# Mutating a nanobody against an Edwardsiella DNA breaking-rejoining protein

Target, a DNA breaking-rejoining protein from Edwardsiella (possibly one domain): MPEYFAFFIKAKKQSGQQDMLFCCQADSVRVAYSQLYRALTASALHLDDYFTPRRTPLPIGIKLPAEGKLDRAFCRRYHLVGDRWLKRPRPVC

Starting nanobody, numbered sequentially along the chain: QVQLQESGGGLVQPGGSLRLSCAASGSVSSIIMMGWYRQPPGKQREWVATIVRNGEIIYADSVKGRFAISRDNAKNTVYLQMNDLKPEDTAVYYCNAFLPRGDSWGQGTQVTVSS

Predicted complex (target, then binder):
């Protein structure tokens, strides 16, 4: 039975890039990593701009982004604090 | 291209221990994860353990608590410490390296657990 997996791809501070979330269904974590890295390789991203992806807990009570895509919009709204995804604070004015 | 060389197999009594090694050479910076599979006599190859480039470690349920995978990045070598070995652990053990382009496999090393 396939499970859901989420991966956080954090941009390095000076890269000018945005963080990404990658969600997928897979029969194992090994297959999930395979899907992630195929997506990363197929993108035109400079992987040196990013830290090594890490597996994260699924966002609880939050709609997941589309499977199989490197999603930036989720990471603009939410950030990972410990093992929980939380809504980002409003910008300080 | 990645080449994998396994070592450390052999004959051991039930309850014994062995440590397998897998040295990687070639384009090792392309490796996403490494792990161990095994093929028992007359059975299909089955997954045993994986270590991901980010350090995450995952085990098959049948070996949890008895086997430990580890990595020495300076030597580009992955180890499988096998403790409390049982006759059902008898198999050819294969090292695997996953790359986005495809997998690389070692030649296999025989582990036999017998009285």
């Amino acid at each position: 039975m396939p499970e859901y997996f989420a991966f956080f791809i954090k941009a390095k501070k000076q890269s000018g890039q945005q963080d990404m979330l990658f969600c997928c269904q897979a029969d194992s974590v090994r297959v999930a990593y395979s899907q992630l890295y195929r997506a990363l390789t197929a993108s035109a991203l400079h992987l040196d701009d990013y830290f090594t992806p890490r597996r994260t807990p699924l966002p609880i009570g939050i709609k997941l982004p589309a499977e199989g895509k490197l999603d930036r919009a989720f990471c603009r709204r939410y950030h990972l604090v410990g093992d929980r995804w939380l809504k980002r604070p409003r910008p300080v004015c | 291209q990645v080449q994998l060389q396994e070592s450390g197999g052999g004959l051991v009594q039930p309850g014994g221990s062995l440590r397998l090694s897998c040295a990687a050479s070639g384009s090792v910076s392309s490796i996403i994860m490494m792990g161990w599979y095994r093929q028992p006599p007359g059975k299909q190859r089955e997954w045993v353990a994986t270590i991901v480039r980010n350090g995450e470690i995952i085990y098959a349920d049948s070996v949890k608590g008895r086997f430990a995978i580890s990595r020495d990045n300076a030597k580009n070598t992955v180890y499988l410490q096998m403790n409390d070995l049982k006759p059902e652990d008898t198999a050819v053990y294969y090292c695997n390296a996953f790359l986005p382009r495809g997998d690389s496999w070692g030649q296999g090393t025989q582990v036999t657990v017998s009285s």

Every structure and binding outcome here comes from computation, not experiment.

## Mutant 1

The predicted effect of E to W at position 56 on binding is strongly negative. The binder's E56, in CDR2, hydrogen-bonds to target Y33 and forms a salt bridge with target R55. With tryptophan, no reliable complex emerges, perhaps because a bulky, uncharged ring cannot replace those polar links.

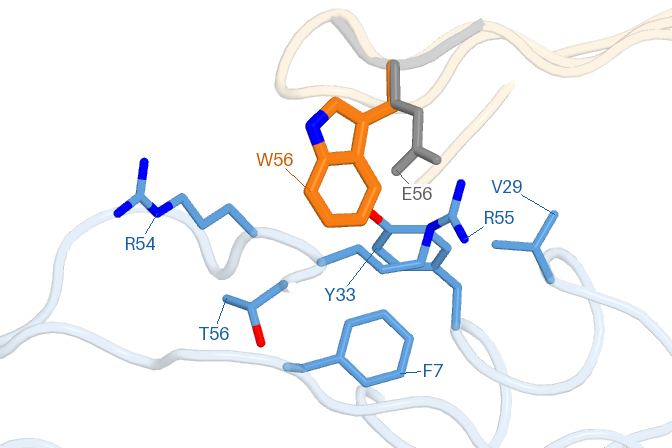
E to W at position 56, overlaid on the earlier pose, with the old side chain gray, the new one orange, and target residues including Y33 and R55 blue. Throughout, dashed lines are the polar contacts of just the one model drawn; the text follows the consensus of the predictions, so the two can differ.

## Mutant 2

Mutating I to T at position 32, E to L at 56, F to L at 98 and P to I at 100 is predicted to be very detrimental. Originally, binder I32 touches target Y37, F98 lies against target S34 and R38, and P100 meets target T41. The mutant shrinks two of these side chains and removes E56's charge. It cannot be placed confidently, and no single mutation can be blamed.

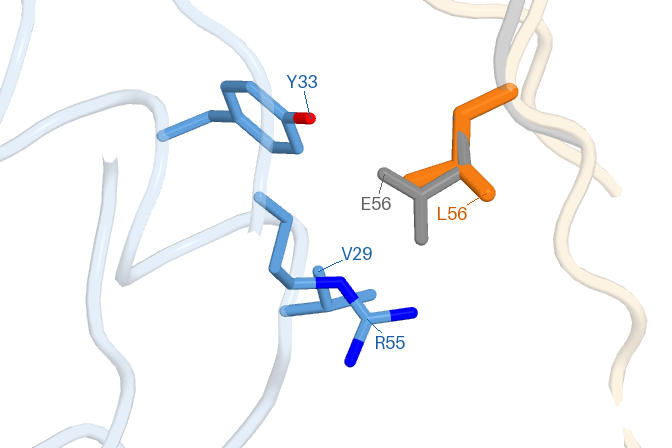
E to L at position 56, overlaid on the earlier pose, with target V29, Y33 and R55.

## Mutant 3

The mutant with I to F at position 32, I to R at 58 and P to I at 100 is expected to bind far less strongly. The replaced residues rest against target Y37, V29 and T41, respectively. Placing charged arginine beside that valine may be costly, but the modelled complex is too uncertain to tell.

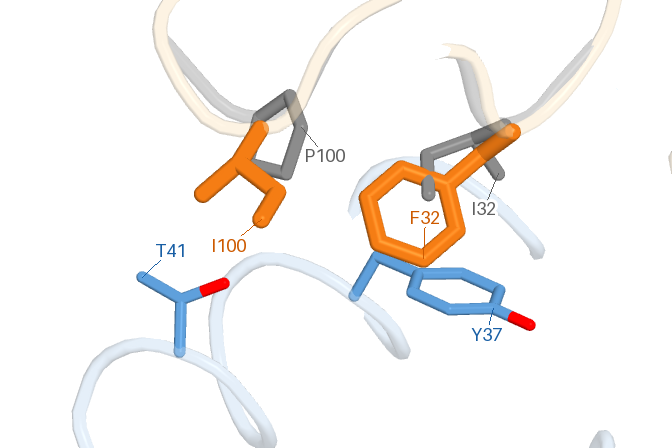
P to I at position 100 and I to F at 32, overlaid on the earlier pose, with target Y37 and T41.

## Mutant 4

Here is the call for I to Q at position 32, E to D at 56 and P to V at 100: predicted binding is sharply down. Aspartate keeps the charge but may fall short of target Y33 and R55, while glutamine offers target Y37 a more polar neighbor. Without a dependable structure, both explanations remain guesses.

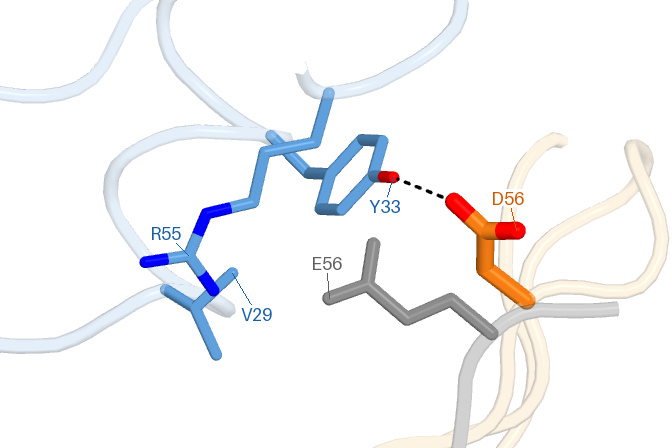
E to D at position 56, with target V29, Y33 and R55.

## Mutant 5

The computed effect of I to L at position 32, V to L at 52 and P to F at 100 on binding is positive. The leucines keep the contacts with target Y37 and Y33, respectively. In CDR3, F100 retains target T41, reaches target L47 and makes a backbone hydrogen bond to target R38. Replacing proline plausibly frees the backbone while adding hydrophobic surface.

Elsewhere, binder W47 gains contact with target V29, and binder T50 and I58 with target R30. Binder N54 loses its hydrogen bonds to target Y33 and P53, and E56 loses its salt bridge. The three mutations share the credit and together become the running best.

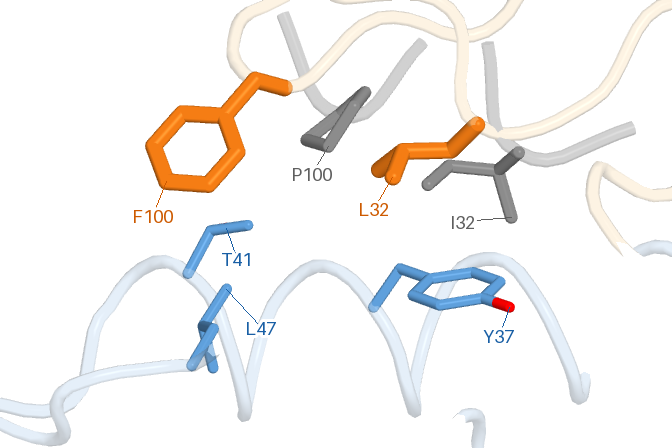
P to F at position 100 and I to L at 32, with target Y37, T41 and L47.

## Mutant 6

The modelled effect of N to D at position 54 on binding is favorable. Asparagine only rests against target T52, whereas the similarly sized aspartate also hydrogen-bonds to it. A carboxylate is a good acceptor, which may explain the gain. D54 joins the running best.

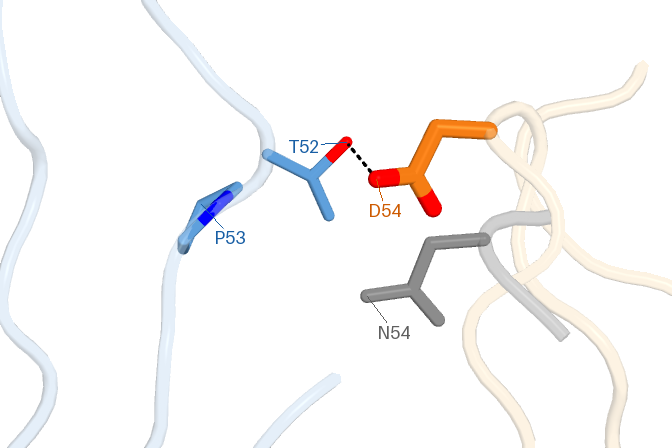
N to D at position 54, with target T52 and P53.

## Mutant 7

With F to H at position 98, the nanobody is predicted to bind much less strongly. Binder F98 lies against S34 and R38 on a target helix, and histidine leaves no convincing complex. This lone mutation suggests that the site needs a large nonpolar face, which a smaller, polar ring cannot supply.

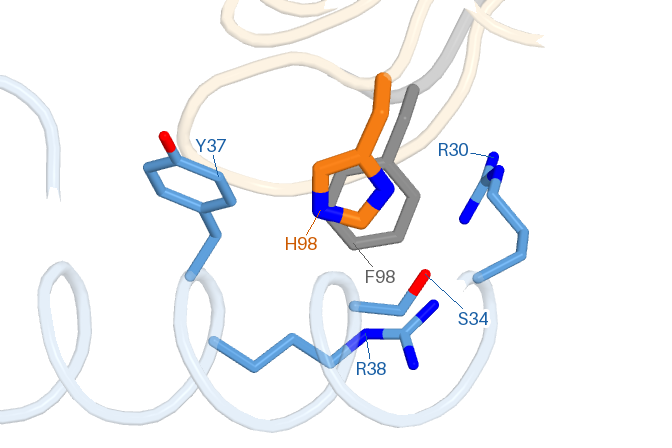
F to H at position 98, with target R30, S34, Y37 and R38.

## Mutant 8

For E to H at position 56, computed binding is up. In the running best, E56 no longer has a steady partner. Histidine settles against target R54, and binder F98 gains contact with target Y37. A flat ring can pack well along arginine, and the glutamate probably had little left to contribute. H56 is carried forward.

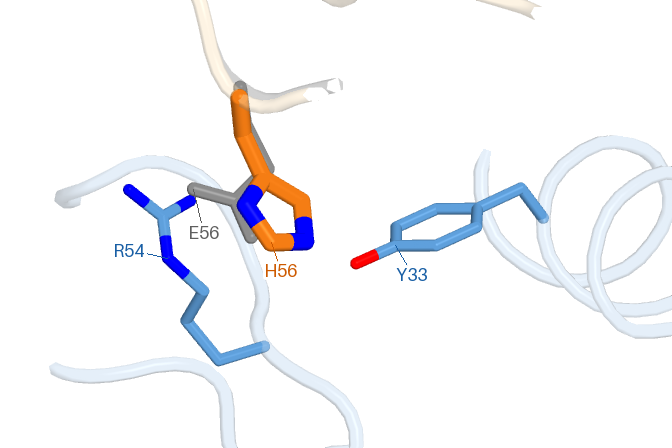
E to H at position 56, with target Y33 and R54.

## Mutant 9

The predicted effect of L to Y at position 32, M to G at 33, I to V at 58 and R to P at 101 is strongly negative. Binder M33 spans target R30, Y33 and Y37, and I58 covers target V29, R30 and Y33. Binder L32 meets target Y37, while R101 only grazes target R38. No trustworthy arrangement remains. Glycine and valine may hollow out the interface, though the other mutations could also contribute.

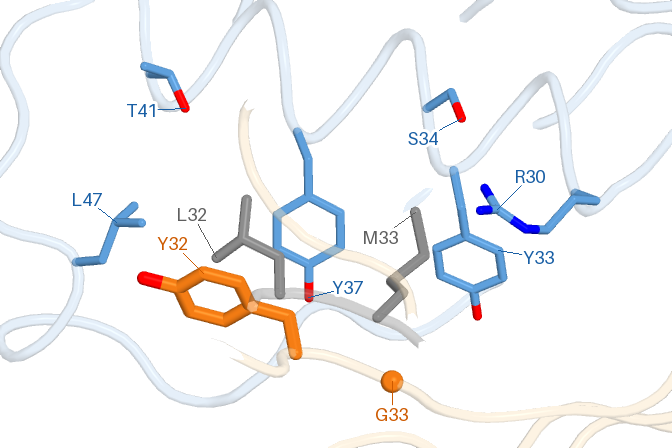
L to Y at position 32 and M to G at 33, with target residues including R30, Y33 and Y37.

## Mutant 10

The effect of V to I at position 28 on modelled binding is neutral. Neither side chain at this CDR1 position makes lasting contact with the target, so the extra carbon presumably has nothing to work on. The running best keeps V28.

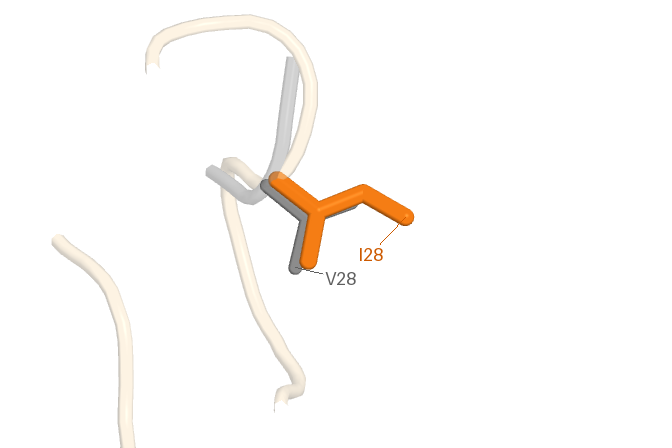
V to I at position 28, with no target residue close enough to draw.

## Mutant 11

The mutant with L to F at position 32, L to F at 52 and F to N at 100 is expected to bind less strongly. Both new rings reach further, F32 adding target T41 and L47, and F52 adding target Y37. Binder D103 also gains a salt bridge to target R30.

However, N100 keeps only target T41, losing target L47 and the backbone bond to target R38. Binder I58 leaves target V29 and R30, and F98 leaves target R38. These losses apparently outweigh the gains, and the running best stands.

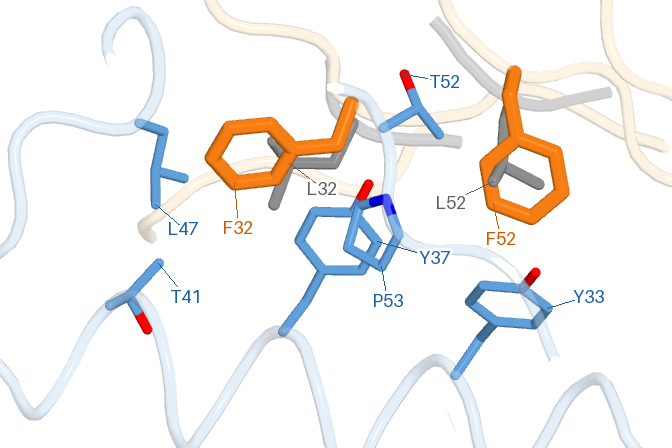
L to F at positions 52 and 32, with target residues including Y33, Y37, L47 and T52.

## Mutant 12

Here is the call for L to V at position 52: predicted binding is down. Both side chains touch target Y33, but valine trades target T52 for target Y37. Binder F98 loses target Y37, and a hydrogen bond to target R30 passes from binder N96 to T50. This reversal isolates one mutation from mutant 5 and suggests that leucine's extra reach is useful, so L52 stays.

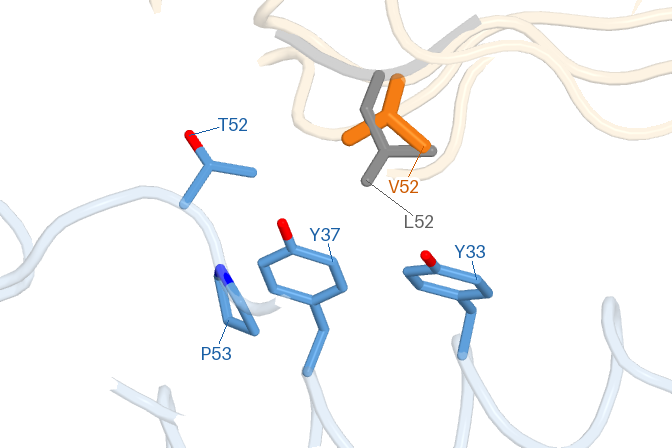
L to V at position 52, with target Y33, Y37, T52 and P53.

## Mutant 13

The computed effect of L to F at position 32, D to V at 54, H to F at 56 and L to Q at 99 is strongly negative. In the running best, D54 hydrogen-bonds to target T52 and forms a salt bridge with target R54. Valine can do neither. The other mutations alter residues touching target Y37, R54 and R38, and without a credible complex the causes cannot be separated.

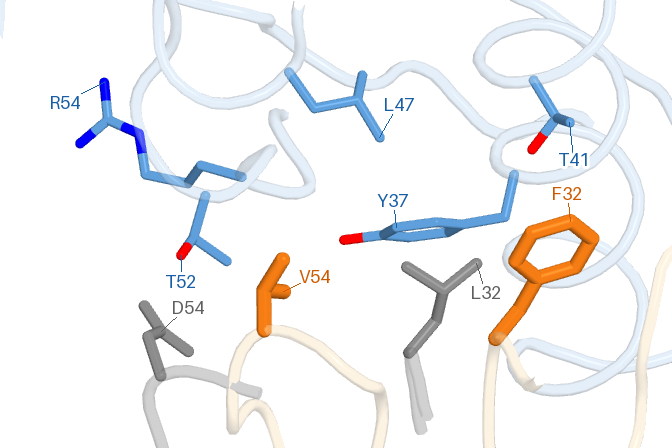
L to F at position 32 and D to V at 54, with target residues including Y37, T52 and R54.

## Mutant 14

Mutating L to Y at position 99 is predicted to be neutral. Both residues hydrogen-bond to target R38 through the backbone, which probably explains the tolerance. Binder L32 gains contact with target L47, and binder R53 a salt bridge to target D48, but these bring no clear benefit. The running best keeps L99.

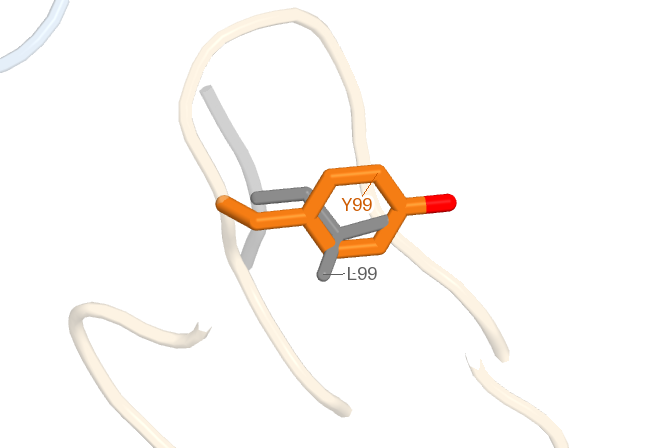
L to Y at position 99, with no target residue close enough to draw.

## Mutant 15

With M to F at position 33, L to E at 52, L to F at 99 and R to G at 101, the nanobody is expected to bind far less strongly. Its placement becomes uncertain. A rigid ring may not fit where methionine lies among target R30, Y33 and Y37, and glutamate puts charge where leucine meets target Y33 and T52. Binder positions 99 and 101, with little side-chain contact, seem less likely causes.

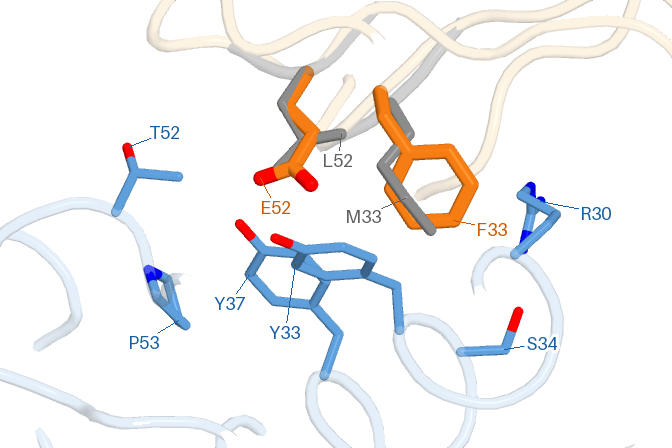
M to F at position 33 and L to E at 52, overlaid on the earlier pose, with target residues including R30, Y33, Y37 and T52.

## Mutant 16

For R to Q at position 53, I to T at 57, I to L at 58 and D to E at 103, modelled binding is up. Binder Q53 just brushes target T52, and position 57 still has no steady partner. L58 keeps target V29 and Y33 but releases target R30, while the longer acid at 103 switches its salt bridge from target R38 to R30. Binder D54 loses its hydrogen bond to target T52. These exchanges do not clearly explain the gain, and all four mutations enter the running best together.

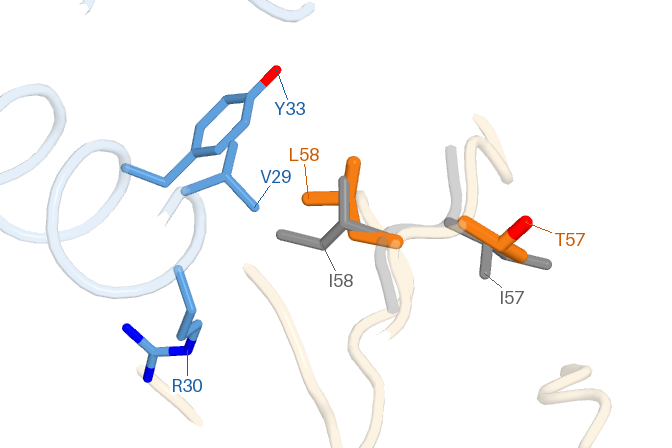
I to L at position 58 and I to T at 57, with target V29, R30 and Y33.

## Mutant 17

The predicted effect of M to Y at position 33, H to E at 56 and F to M at 100 is strongly negative. No well-defined complex results. Tyrosine may crowd target R30, Y33 and Y37, glutamate undoes the helpful mutation beside target R54, and methionine removes the ring covering target T41 and L47. Any of these could contribute.

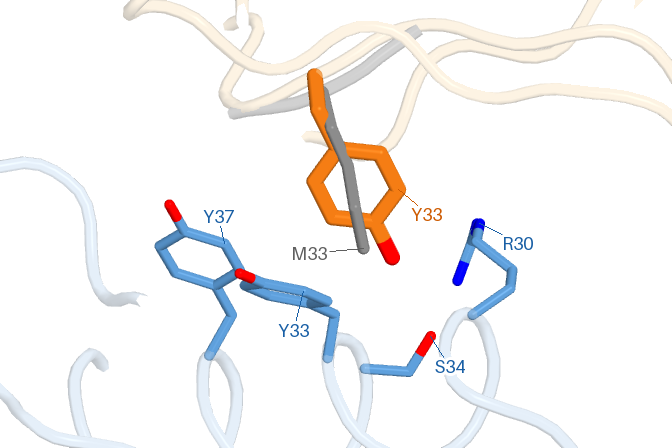
M to Y at position 33, overlaid on the earlier pose, with target R30, Y33, S34 and Y37.

## What this target wants from a binder

The overall best design is mutant 16: QVQLQESGGGLVQPGGSLRLSCAASGSVSSILMMGWYRQPPGKQREWVATILQDGHTLYADSVKGRFAISRDNAKNTVYLQMNDLKPEDTAVYYCNAFLFRGESWGQGTQVTVSS

It carries L32, L52, Q53, D54, H56, T57, L58, F100 and E103. Its modelled interface is confident, and its predicted binding is far better than the starting nanobody's.

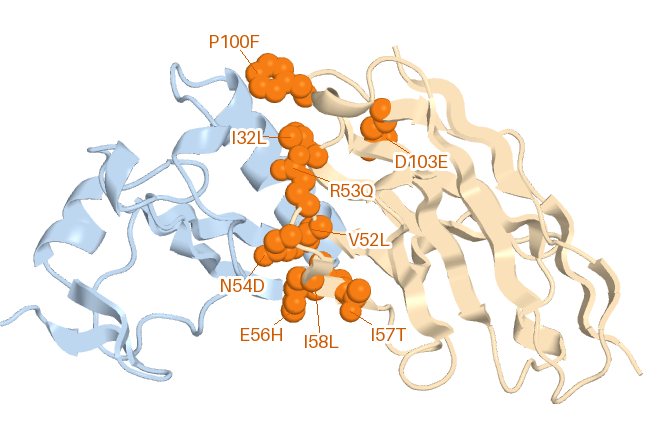
The whole final complex, with the target pale blue, the binder pale orange and side chains that differ from the start as orange spheres.

The predictions favor hydrophobic side chains along the target's helical surface. Binder L32, M33, L52 and L58 supply nonaromatic packing around target V29, R30, Y33 and Y37, while F98 and F100 lay rings across target S34, Y37, R38, T41 and L47. Single mutations support phenylalanine over histidine at 98 and leucine over valine at 52. The other packing preferences rest on combined mutations.

They also favor polar partners for the target's arginines. Target R54 meets an acid at binder position 54 and histidine at 56, each supported by a single mutation. Target R30 pairs with binder Y37, N96 and E103, with binder W47 and T50 packed alongside. Target R38 hydrogen-bonds to the binder's backbone at 99, 100 and 102.

The predictions argue against tryptophan at 56 in the starting design. Less certainly, they disfavor glycine or aromatic rings at 33, charge at 52 or 58, and giving up D54 or F100. The swaps tried alone at 28 and 99, where the side chains do little at the interface, bring no predicted gain.